Interviewer: The target is an NAD(P)-binding domain-containing protein from Clostridium, possibly just one domain of it.

Target sequence: MKIAILGANGNVGSVLVEEALSRGYEVLALVRDKSNYNAKVGVEVKEVDALNKDTLVNGFKDIKIAVSAFGPKAGSENDLVVVTRNLIDAAKEAKVDRFLAIGGAGSLFVSEDVTLANSGLLPEEWLPVVNAHVEVLNVIKNETDLNWTVLRPSSFFESGERTGKFKIGTDYLLVDSEGKSHISFQDYAVALFDEIDKGEFIKKAFTVGY

Starting minibinder: SRLMELVEELREAGKPDTPEARERSGELLDQILEEYRKSPDEEERLQAFQQVVDLSQEQPAVKEELKKFLAELMGWNQ

Folding the sequences together gives this model.
């Protein structure tokens, strides 16, 4: 089965491509400039401009499962919201069966009435991208005509080991026994593809952490 | 538990708006960190974390000390 991955050339997107291939999926890598993308065996490449919905509709042609790993440029964090609206519209038009997006930790609760984004705990320089991801979830969570899923990482989300050992949560930020909220890109990818296989969070958001 | 007893003591210590309250809260937070990392009970650790978050929203006199603790616990000051 072929899975489309938007942002396949990014730090998270490249790890998602590797996990997909390891599970026997073929990959359609949707990238802005294919001349800068070095595709592995099993990866077909197509150029899209995520700010142009028509290129996304064409990119999703004959695609049943689509994943967005789009990362906005610093200073243009609102592009994440625009791109998400375009992706929803394009996925519906192309009749995509499942749409999964990388979320952000900001909408996760750190106590009963306090989200991470609203807690005052985050460095101010993180807030533009954090708030963009909060808005993305607000946009997608009311969508009824698309089988969407948002997987929100832990606060620290970086390259690391693929262990297969992690916790799954829903609405609350996960923290480990030392108090750290973290997950590797590799284990995040395991959790995302486990959900593609299981279908437990259709039209829901969930989270992953150690 | 001792972890939750310390969190309750922190709640009382942080109510006055005084330098002494901030100093005592800092001492309690050091003890809370030690007990947190020793606790085998995940639900207890989450409850303690969430209660310290709530105190950081409710207690202006020690808000910055509590936020600094939470940021350090989570590794954000590194």
């Amino acid at each position: 089965m072929k899975i489309a991955i938007l942002g396949a050339n990014g730090n998270v997107g490249s790890v998602l491509v590797e996990e997909a291939l390891s599970r026997g999926y073929e990959v359609l890598a949707l990238v802005r400039d294919k001349s800068n993308y070095n595709a592995k065996v099993g990866v077909e490449v197509k150029e899209v401009d995520a700010l142009n919905k028509d290129t996304l509709v064409n990119g999703f042609k004959d695609i049943k499962i689509a994943v967005s790993a789009f990362g906005p440029k610093a200073g243009s964090e609102n592009d994440l919201v625009v791109v998400t609206r375009n992706l929803i519209d394009a996925a519906k038009e192309a009749k995509v069966d499942r749409f999964l997006a990388i979320g952000g930790a900001g909408s996760l609760f750190v106590s009963e009435d306090v989200t991470l984004a609203n807690s005052g705990l985050l460095p101010e320089e993180w807030l533009p991208v954090v708030n963009a991801h909060v808005e993305v979830l607000n946009v997608i969570k009311n969508e009824t005509d698309l089988n969407w899923t948002v997987l929100r990482p832990s606060s620290f989300f970086e390259s690391g080991e693929r262990t297969g050992k992690f916790k799954i949560g829903t609405d609350y930020l996960l923290v480990d026994s030392e108090g750290k909220s973290h997950i590797s890109f590799q284990d995040y990818a395991v959790a995302l593809f486990d959900e593609i296989d299981k279908g437990e969070f259709i039209k829901k958001a969930f989270t992953v952490g150690y | 538990s001792r972890l939750m007893e310390l969190v309750e003591e922190l709640r009382e210590a942080g109510k006055p708006d005084t330098p002494e309250a901030r100093e005592r809260s800092g001492e309690l937070l050091d003890q809370i960190l030690e007990e947190y990392r020793k606790s085998p009970d995940e639900e207890e650790r989450l409850q303690a974390f969430q209660q310290v978050v709530d105190l950081s929203q409710e207690q202006p006199a020690v808000k910055e000390e509590l936020k600094k603790f939470l940021a350090e616990l989570m590794g954000w000051n590194q």

Designer: Every structure and binding outcome here is a prediction from modeled complexes, not a measurement.

Interviewer: Is p.Glu42Leu worth making in the binder?

Designer: Probably not; binding is predicted to fall sharply. Glu42, in the binder's third helix, forms a salt bridge with the target's Lys167. Leucine has no charge to offer that lysine, and the variant finds no reliable placement on the target. The starting design remains the running best.

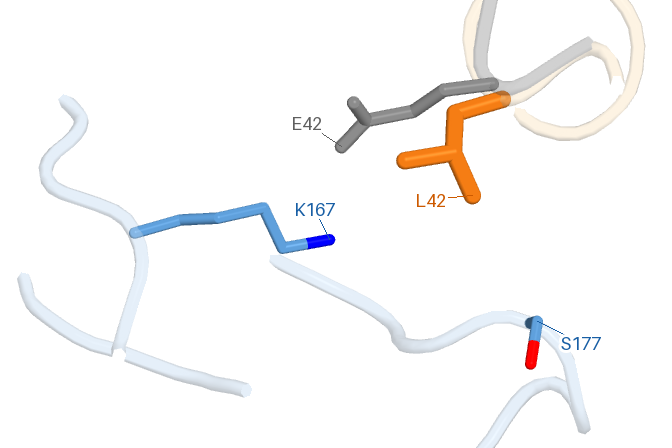
The p.Glu42Leu variant laid onto the earlier pose near target Lys167 and Ser177, with the old side chain gray, the new one orange and target residues blue. Each close-up shows one of several predicted models, with close polar atoms joined by dashes; some don't hold up in repeat predictions, and the text doesn't count them.

Interviewer: Is p.Arg22Lys bad news for binding?

Designer: No, the prediction is neutral. Neither arginine nor lysine makes a lasting target contact from this spot in the second helix, and the positive charge is preserved. Arg22 stays.

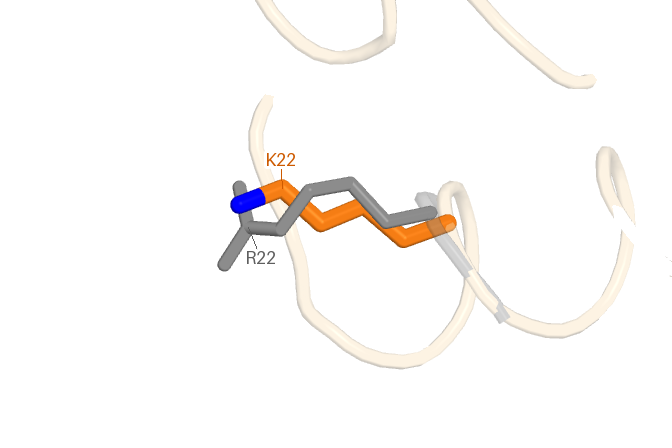
The p.Arg22Lys substitution, with no target residue near enough to draw.

Interviewer: Up, down or flat: how does p.Asp54Asn affect binding?

Designer: Flat, as modeled. Asp54, in the third helix, hydrogen-bonds to the target's Ser111, and asparagine does too, so the bond apparently needs no negative charge. The binder's Arg37 also gains a salt bridge with target Glu178, without a clear benefit. The running best is unchanged.

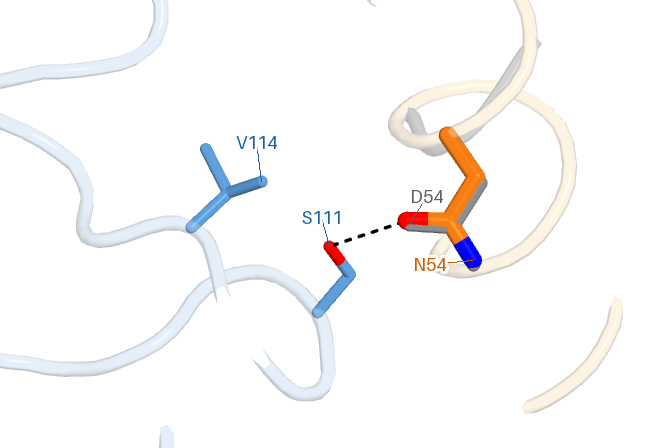
The p.Asp54Asn substitution beside target Ser111 and Val114.

Interviewer: How does p.Trp76Leu change affinity for the target?

Designer: It is predicted to raise it. Trp76, in the loop at the binder's tail, rests against the target's Leu116, Leu121, Leu122, Trp126 and Ser155. Leucine keeps Leu121, Leu122 and Trp126, while binder Val53 newly reaches target Val114. A smaller hydrophobic side chain may settle more easily on this greasy patch, though the contacts alone don't explain the gain. This variant becomes the running best.

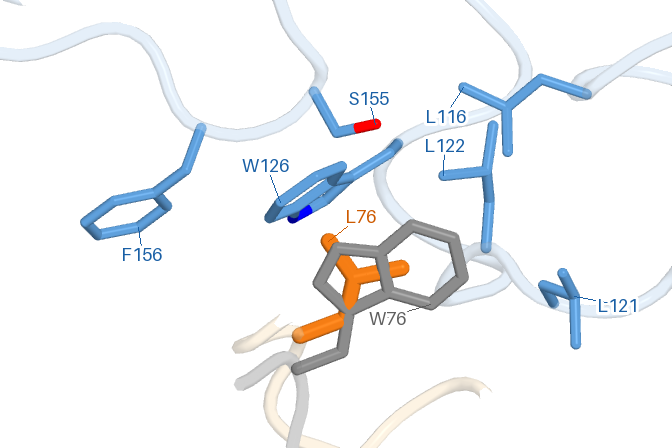
The p.Trp76Leu substitution among target Leu116, Leu121, Leu122, Trp126, Ser155 and Phe156.

Interviewer: Is the p.Glu42Ile variant expected to keep, gain or lose binding?

Designer: It is expected to lose a great deal. Like leucine, isoleucine cannot replace the salt bridge from binder Glu42 to target Lys167, and again the complex has no dependable pose. The shared problem seems to be a hydrocarbon where an acid used to be. Glu42 is retained.

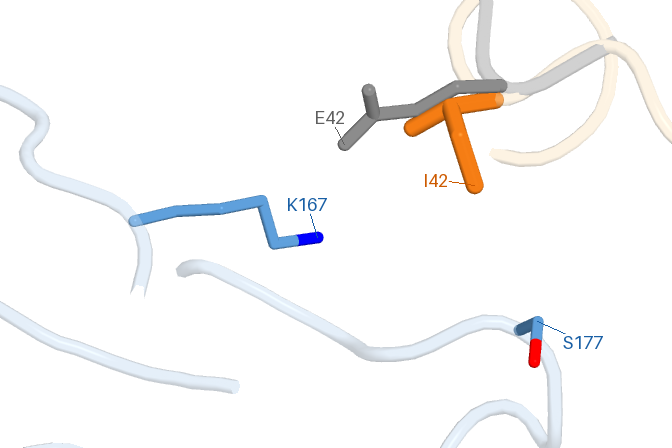
The p.Glu42Ile variant laid onto the earlier pose near target Lys167 and Ser177.

Interviewer: Should I expect p.Arg37Tyr to boost binding?

Designer: No, expect a decline. From the second helix, Arg37 lies against the target's Glu178, hydrogen-bonds to its backbone and pairs with its charge. Tyrosine only lies against it. Elsewhere, binder Gln57 and Leu66 gain contact with target Ser119 and Leu121, respectively, while binder Val53 leaves target Val114. The lost polar grip on Glu178 is the likely cost, and the substitution is dropped.

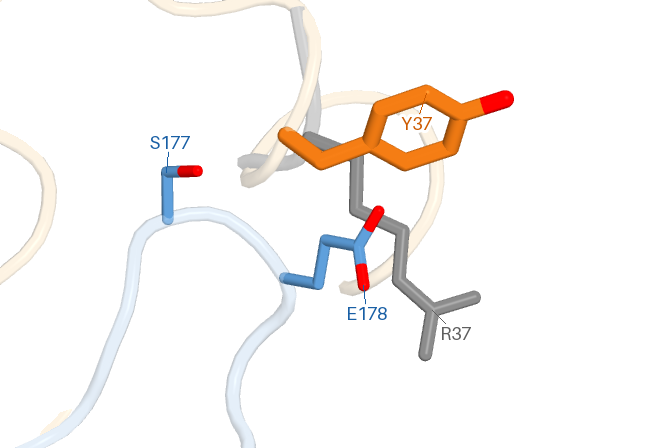
The p.Arg37Tyr substitution beside target Ser177 and Glu178.

Interviewer: Would p.Glu42Arg be worthwhile?

Designer: Probably not; a large loss of binding is predicted. The salt bridge with target Lys167 gives way to a pairing of like charges, and no convincing pose emerges. Leucine, isoleucine and arginine all fare badly here, which suggests that being long and polar is not enough and the negative charge matters. Glu42 stays.

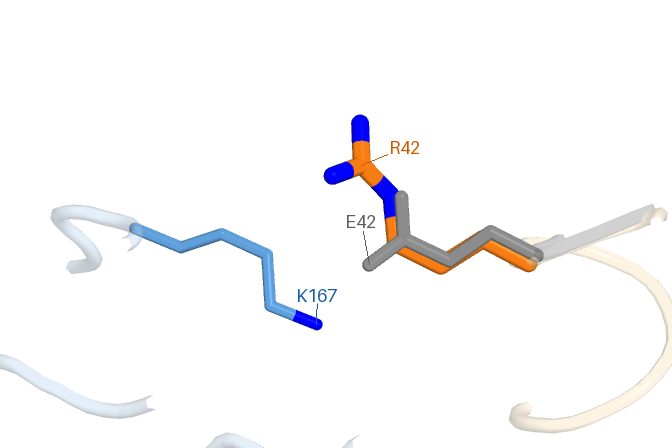
The p.Glu42Arg variant laid onto the earlier pose near target Lys167.

Interviewer: Does p.Gln57Tyr spell trouble for binding?

Designer: Yes, predicted binding suffers badly. Gln57, in the third helix, sits against the target's Val114 and hydrogen-bonds to the backbone of its Ser119. Tyrosine loses both interactions and merely grazes target Asn118 and Ser119. Its rigid ring probably cannot fit where the flexible amide does, so the running best keeps glutamine.

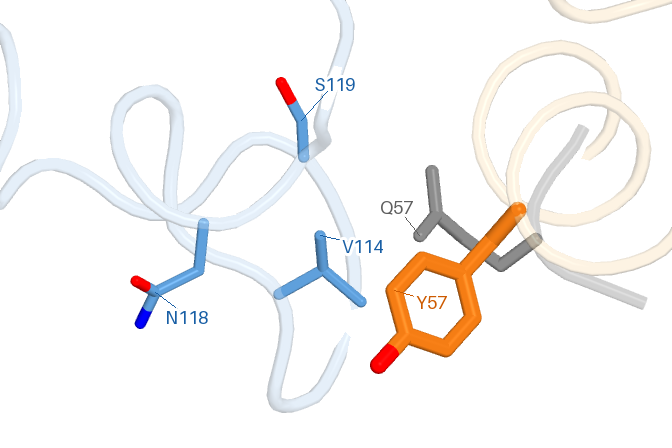
The p.Gln57Tyr substitution near target Val114, Asn118 and Ser119.

Interviewer: Does binding go up, go down or stay flat with p.Met74Val?

Designer: It stays flat in the prediction. Met74, in the fourth helix, meets the target's Ser181 through a hydrogen bond between the two backbones, and valine preserves it. The methionine side chain seems to contribute little that valine cannot. The variant is not carried forward.

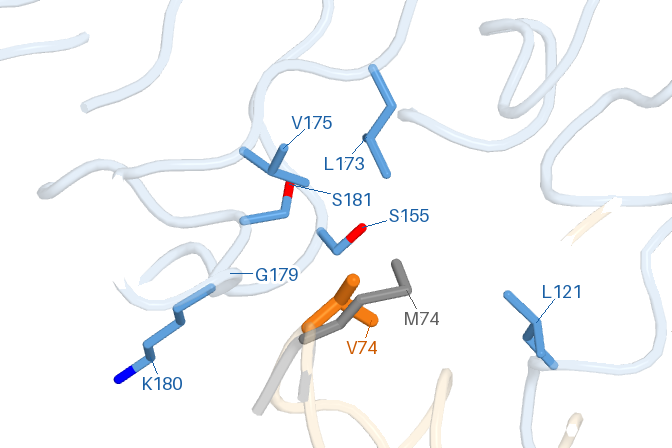
The p.Met74Val substitution near target Leu121, Ser155, Leu173, Val175, Gly179, Lys180 and Ser181.

Interviewer: What does p.Asp54Ser do to affinity?

Designer: The prediction leaves it about the same. Serine's hydroxyl maintains the hydrogen bond to target Ser111. Binder Gln50 picks up target Val110, while binder Tyr36 loses touch with target Glu178. Aspartate, asparagine and serine all serve, so a small hydrogen-bonding side chain appears sufficient. Asp54 remains.

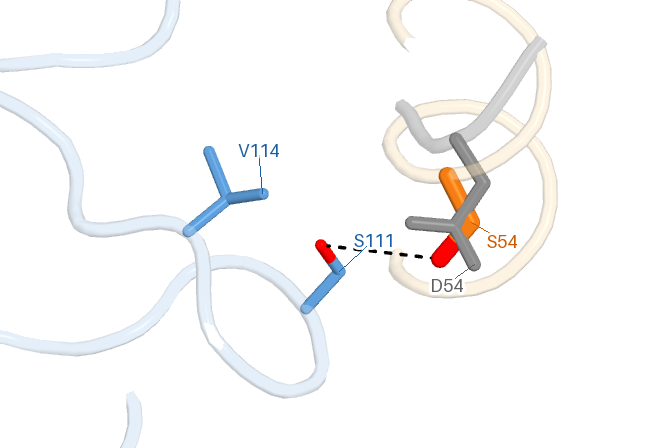
The p.Asp54Ser substitution beside target Ser111 and Val114.

Interviewer: Would the p.Tyr36Arg variant keep, gain or lose binding?

Designer: It is predicted to lose heavily. Tyr36, in the second helix, leans on Glu178 and Gly179 in a target loop. Arginine instead contacts that loop's Ser177 and hydrogen-bonds to the backbone of Asp176 and Ser177.

The rest of the interface shifts too. Binder Leu33, Leu66 and Met74 gain target Glu178, Leu121 and Trp126, respectively, while binder Val53 and Leu73 lose target Val114 and Gly179. My inference is that new hydrogen bonds cannot make up for a flat ring covering the loop. Tyr36 stays.

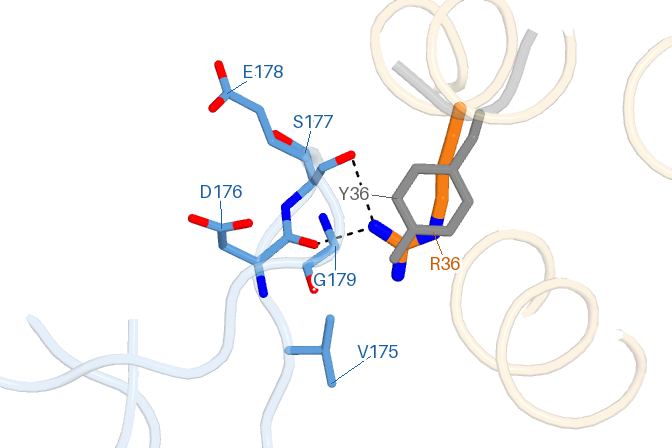
The p.Tyr36Arg substitution beside the target stretch from Val175 to Gly179.

Interviewer: Is a boost in binding likely from p.Leu46Ala?

Designer: No, expect no real change. Although position 46 is in the third helix, neither leucine nor alanine engages the target consistently. Binder Gln57 gains target Ser119, binder Leu66 gains target Leu121, and binder Val53 loses target Val114. The same shifts accompany p.Arg37Tyr, so they probably say little about either outcome. The running best stands.

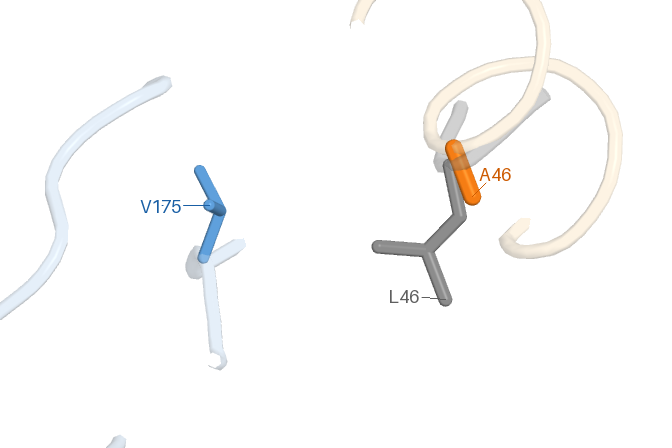
The p.Leu46Ala substitution near target Val175.

Interviewer: What about p.Gln57Leu: is it worth having?

Designer: Probably not; binding is predicted to fall, though less than with tyrosine. Leucine still touches target Val114 but cannot hydrogen-bond to the backbone of target Ser119, and binder Val53 slips off Val114. Both replacements lose that hydrogen bond, which points to the amide's importance. Leucine may fare less badly because it retains the packing. Gln57 is kept.

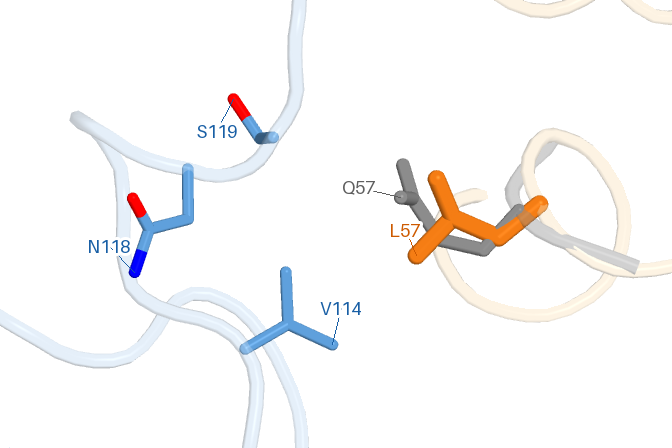
The p.Gln57Leu substitution near target Val114, Asn118 and Ser119.

Interviewer: Is p.Arg45Lys bad for binding?

Designer: No, it is modeled as neutral. Arg45, in the third helix, rests on target Ser177, whereas lysine hydrogen-bonds to that residue's backbone. Binder Arg37 and Phe49 lose their packing against target Glu178 and Val175, respectively, and the bridge from binder Glu42 to target Lys167 disappears. That last loss is tolerated here, so the bridge alone may not explain why replacing Glu42 is so costly. Arg45 stays.

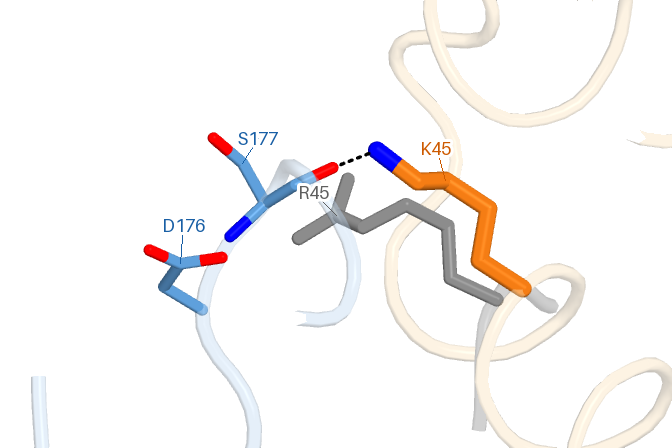
The p.Arg45Lys substitution beside target Asp176 and Ser177.

Interviewer: Up, down or flat for p.Gln50His?

Designer: Up, according to the prediction. Gln50, in the third helix, packs against the target's Ser111 and Tyr172. Histidine holds both and adds target Val110. Its compact ring plausibly suits a surface that is partly hydrophobic and partly polar. This variant, which also carries Leu76, becomes the running best.

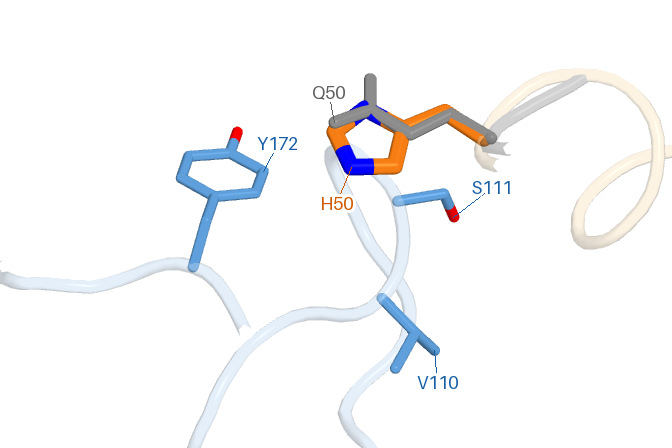
The p.Gln50His substitution beside target Val110, Ser111 and Tyr172.

Interviewer: How does affinity respond to p.Met74Trp?

Designer: It is predicted to rise. In place of methionine's backbone hydrogen bond to target Ser181, tryptophan nestles against the target's Ser155, Leu173, Lys180 and Ser181 and hydrogen-bonds to the backbone of its Gly179. Binder Gln57, Leu66 and Leu73 gain target Ser119, Leu121 and Lys180, respectively, while binder Val53 and Leu76 give up target Val114 and Leu121.

Since valine makes no difference here, the large indole probably fills space that both smaller side chains leave unused. Trp74 joins His50 and Leu76 in the running best.

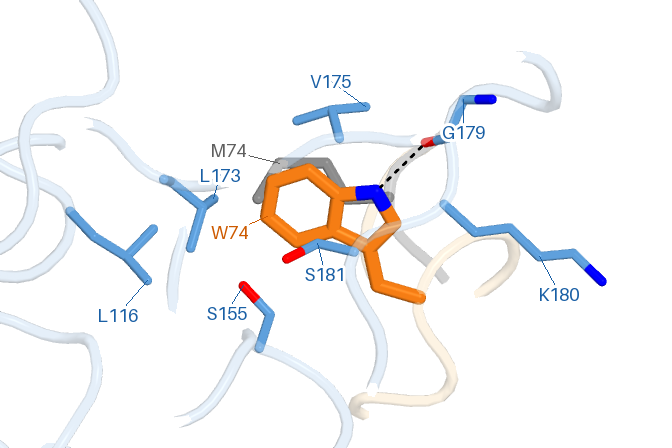
The p.Met74Trp substitution among target Leu116, Ser155, Leu173, Val175, Gly179, Lys180 and Ser181.

Interviewer: Is p.Lys63His likely to keep, gain or lose binding?

Designer: It is expected to keep it. Lys63, in the fourth helix, hydrogen-bonds to the backbone of target Ser119. Histidine bonds to the backbone of neighboring Gly120 instead and rests against it. That looks like an even trade along the same target loop, and Lys63 remains.

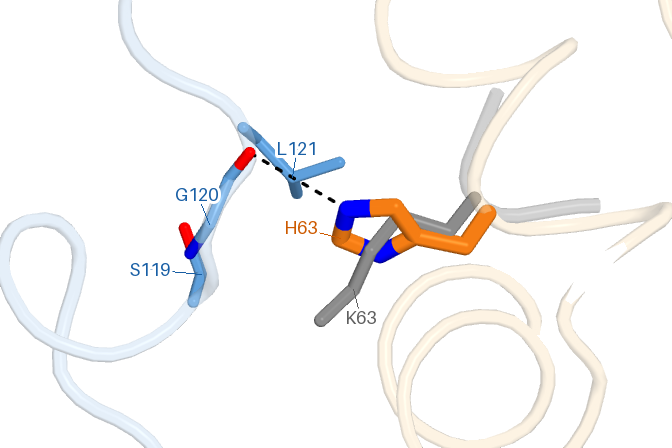
The p.Lys63His substitution beside target Ser119, Gly120 and Leu121.

Interviewer: Should I expect stronger binding from p.Tyr36Trp?

Designer: No, expect about the same. In the running best, Tyr36 covers the target's Ser177, Glu178 and Gly179 and hydrogen-bonds to the backbone of its Asp176. Tryptophan keeps that bond, adds one to the Ser177 backbone, and trades Glu178 for target Val175. Binder Val53 regains target Val114, while binder Leu73 loses target Lys180. Set beside arginine's result, this suggests that an aromatic ring is what counts. Tyr36 stays.

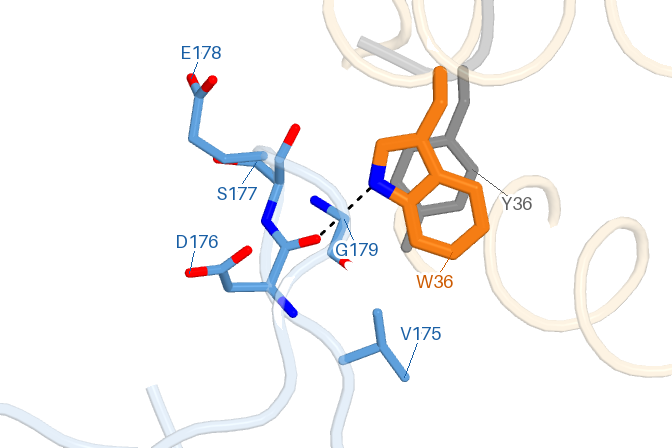
The p.Tyr36Trp substitution beside the target stretch from Val175 to Gly179.

Interviewer: Which design comes out best overall?

Designer: The one carrying p.Gln50His/p.Met74Trp/p.Trp76Leu. It is predicted to bind far better than the starting design, and its interface is modeled with confidence.

Final minibinder: SRLMELVEELREAGKPDTPEARERSGELLDQILEEYRKSPDEEERLQAFHQVVDLSQEQPAVKEELKKFLAELWGLNQ

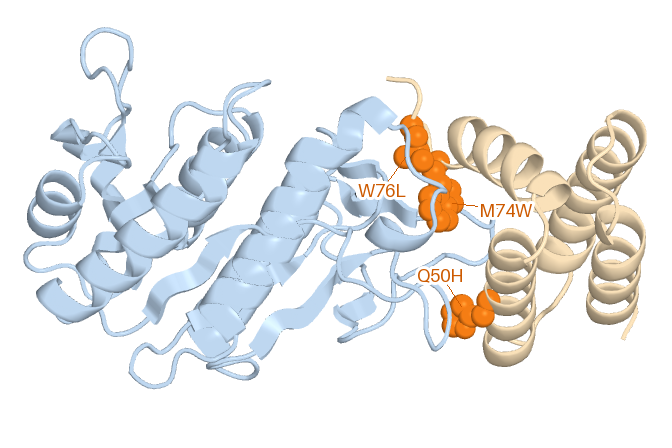
The whole final complex, with the target pale blue, the binder pale orange and the side chains that differ from the start as orange spheres.

Interviewer: What does this target want from a binder?

Designer: The predictions favor well-placed polar anchors combined with close packing. The anchors are binder Glu42 facing target Lys167, binder Arg37 gripping target Glu178, and binder Gln57 reaching the backbone of target Ser119. Binder position 36 favors tyrosine or tryptophan over the target loop from Asp176 to Gly179.

For packing, they favor histidine at binder position 50 against target Val110, Ser111 and Tyr172, and tryptophan at 74 beside target Leu173 and Lys180. Size has to suit the site, since leucine outdoes tryptophan at 76, where it ends up against target Pro123 and Trp126. Binder Phe49, Val53, Leu66, Leu70 and Leu73 add hydrophobic contact, though no variant tests them. Position 54 accepts several small hydrogen-bonding side chains, and the substitutions at 22, 45, 46 and 63 make little difference.

The predictions argue against hydrophobic or positive residues at binder position 42, arginine at 36, tyrosine at 37, and side chains at 57 that give up the hydrogen bond, especially a bulky ring.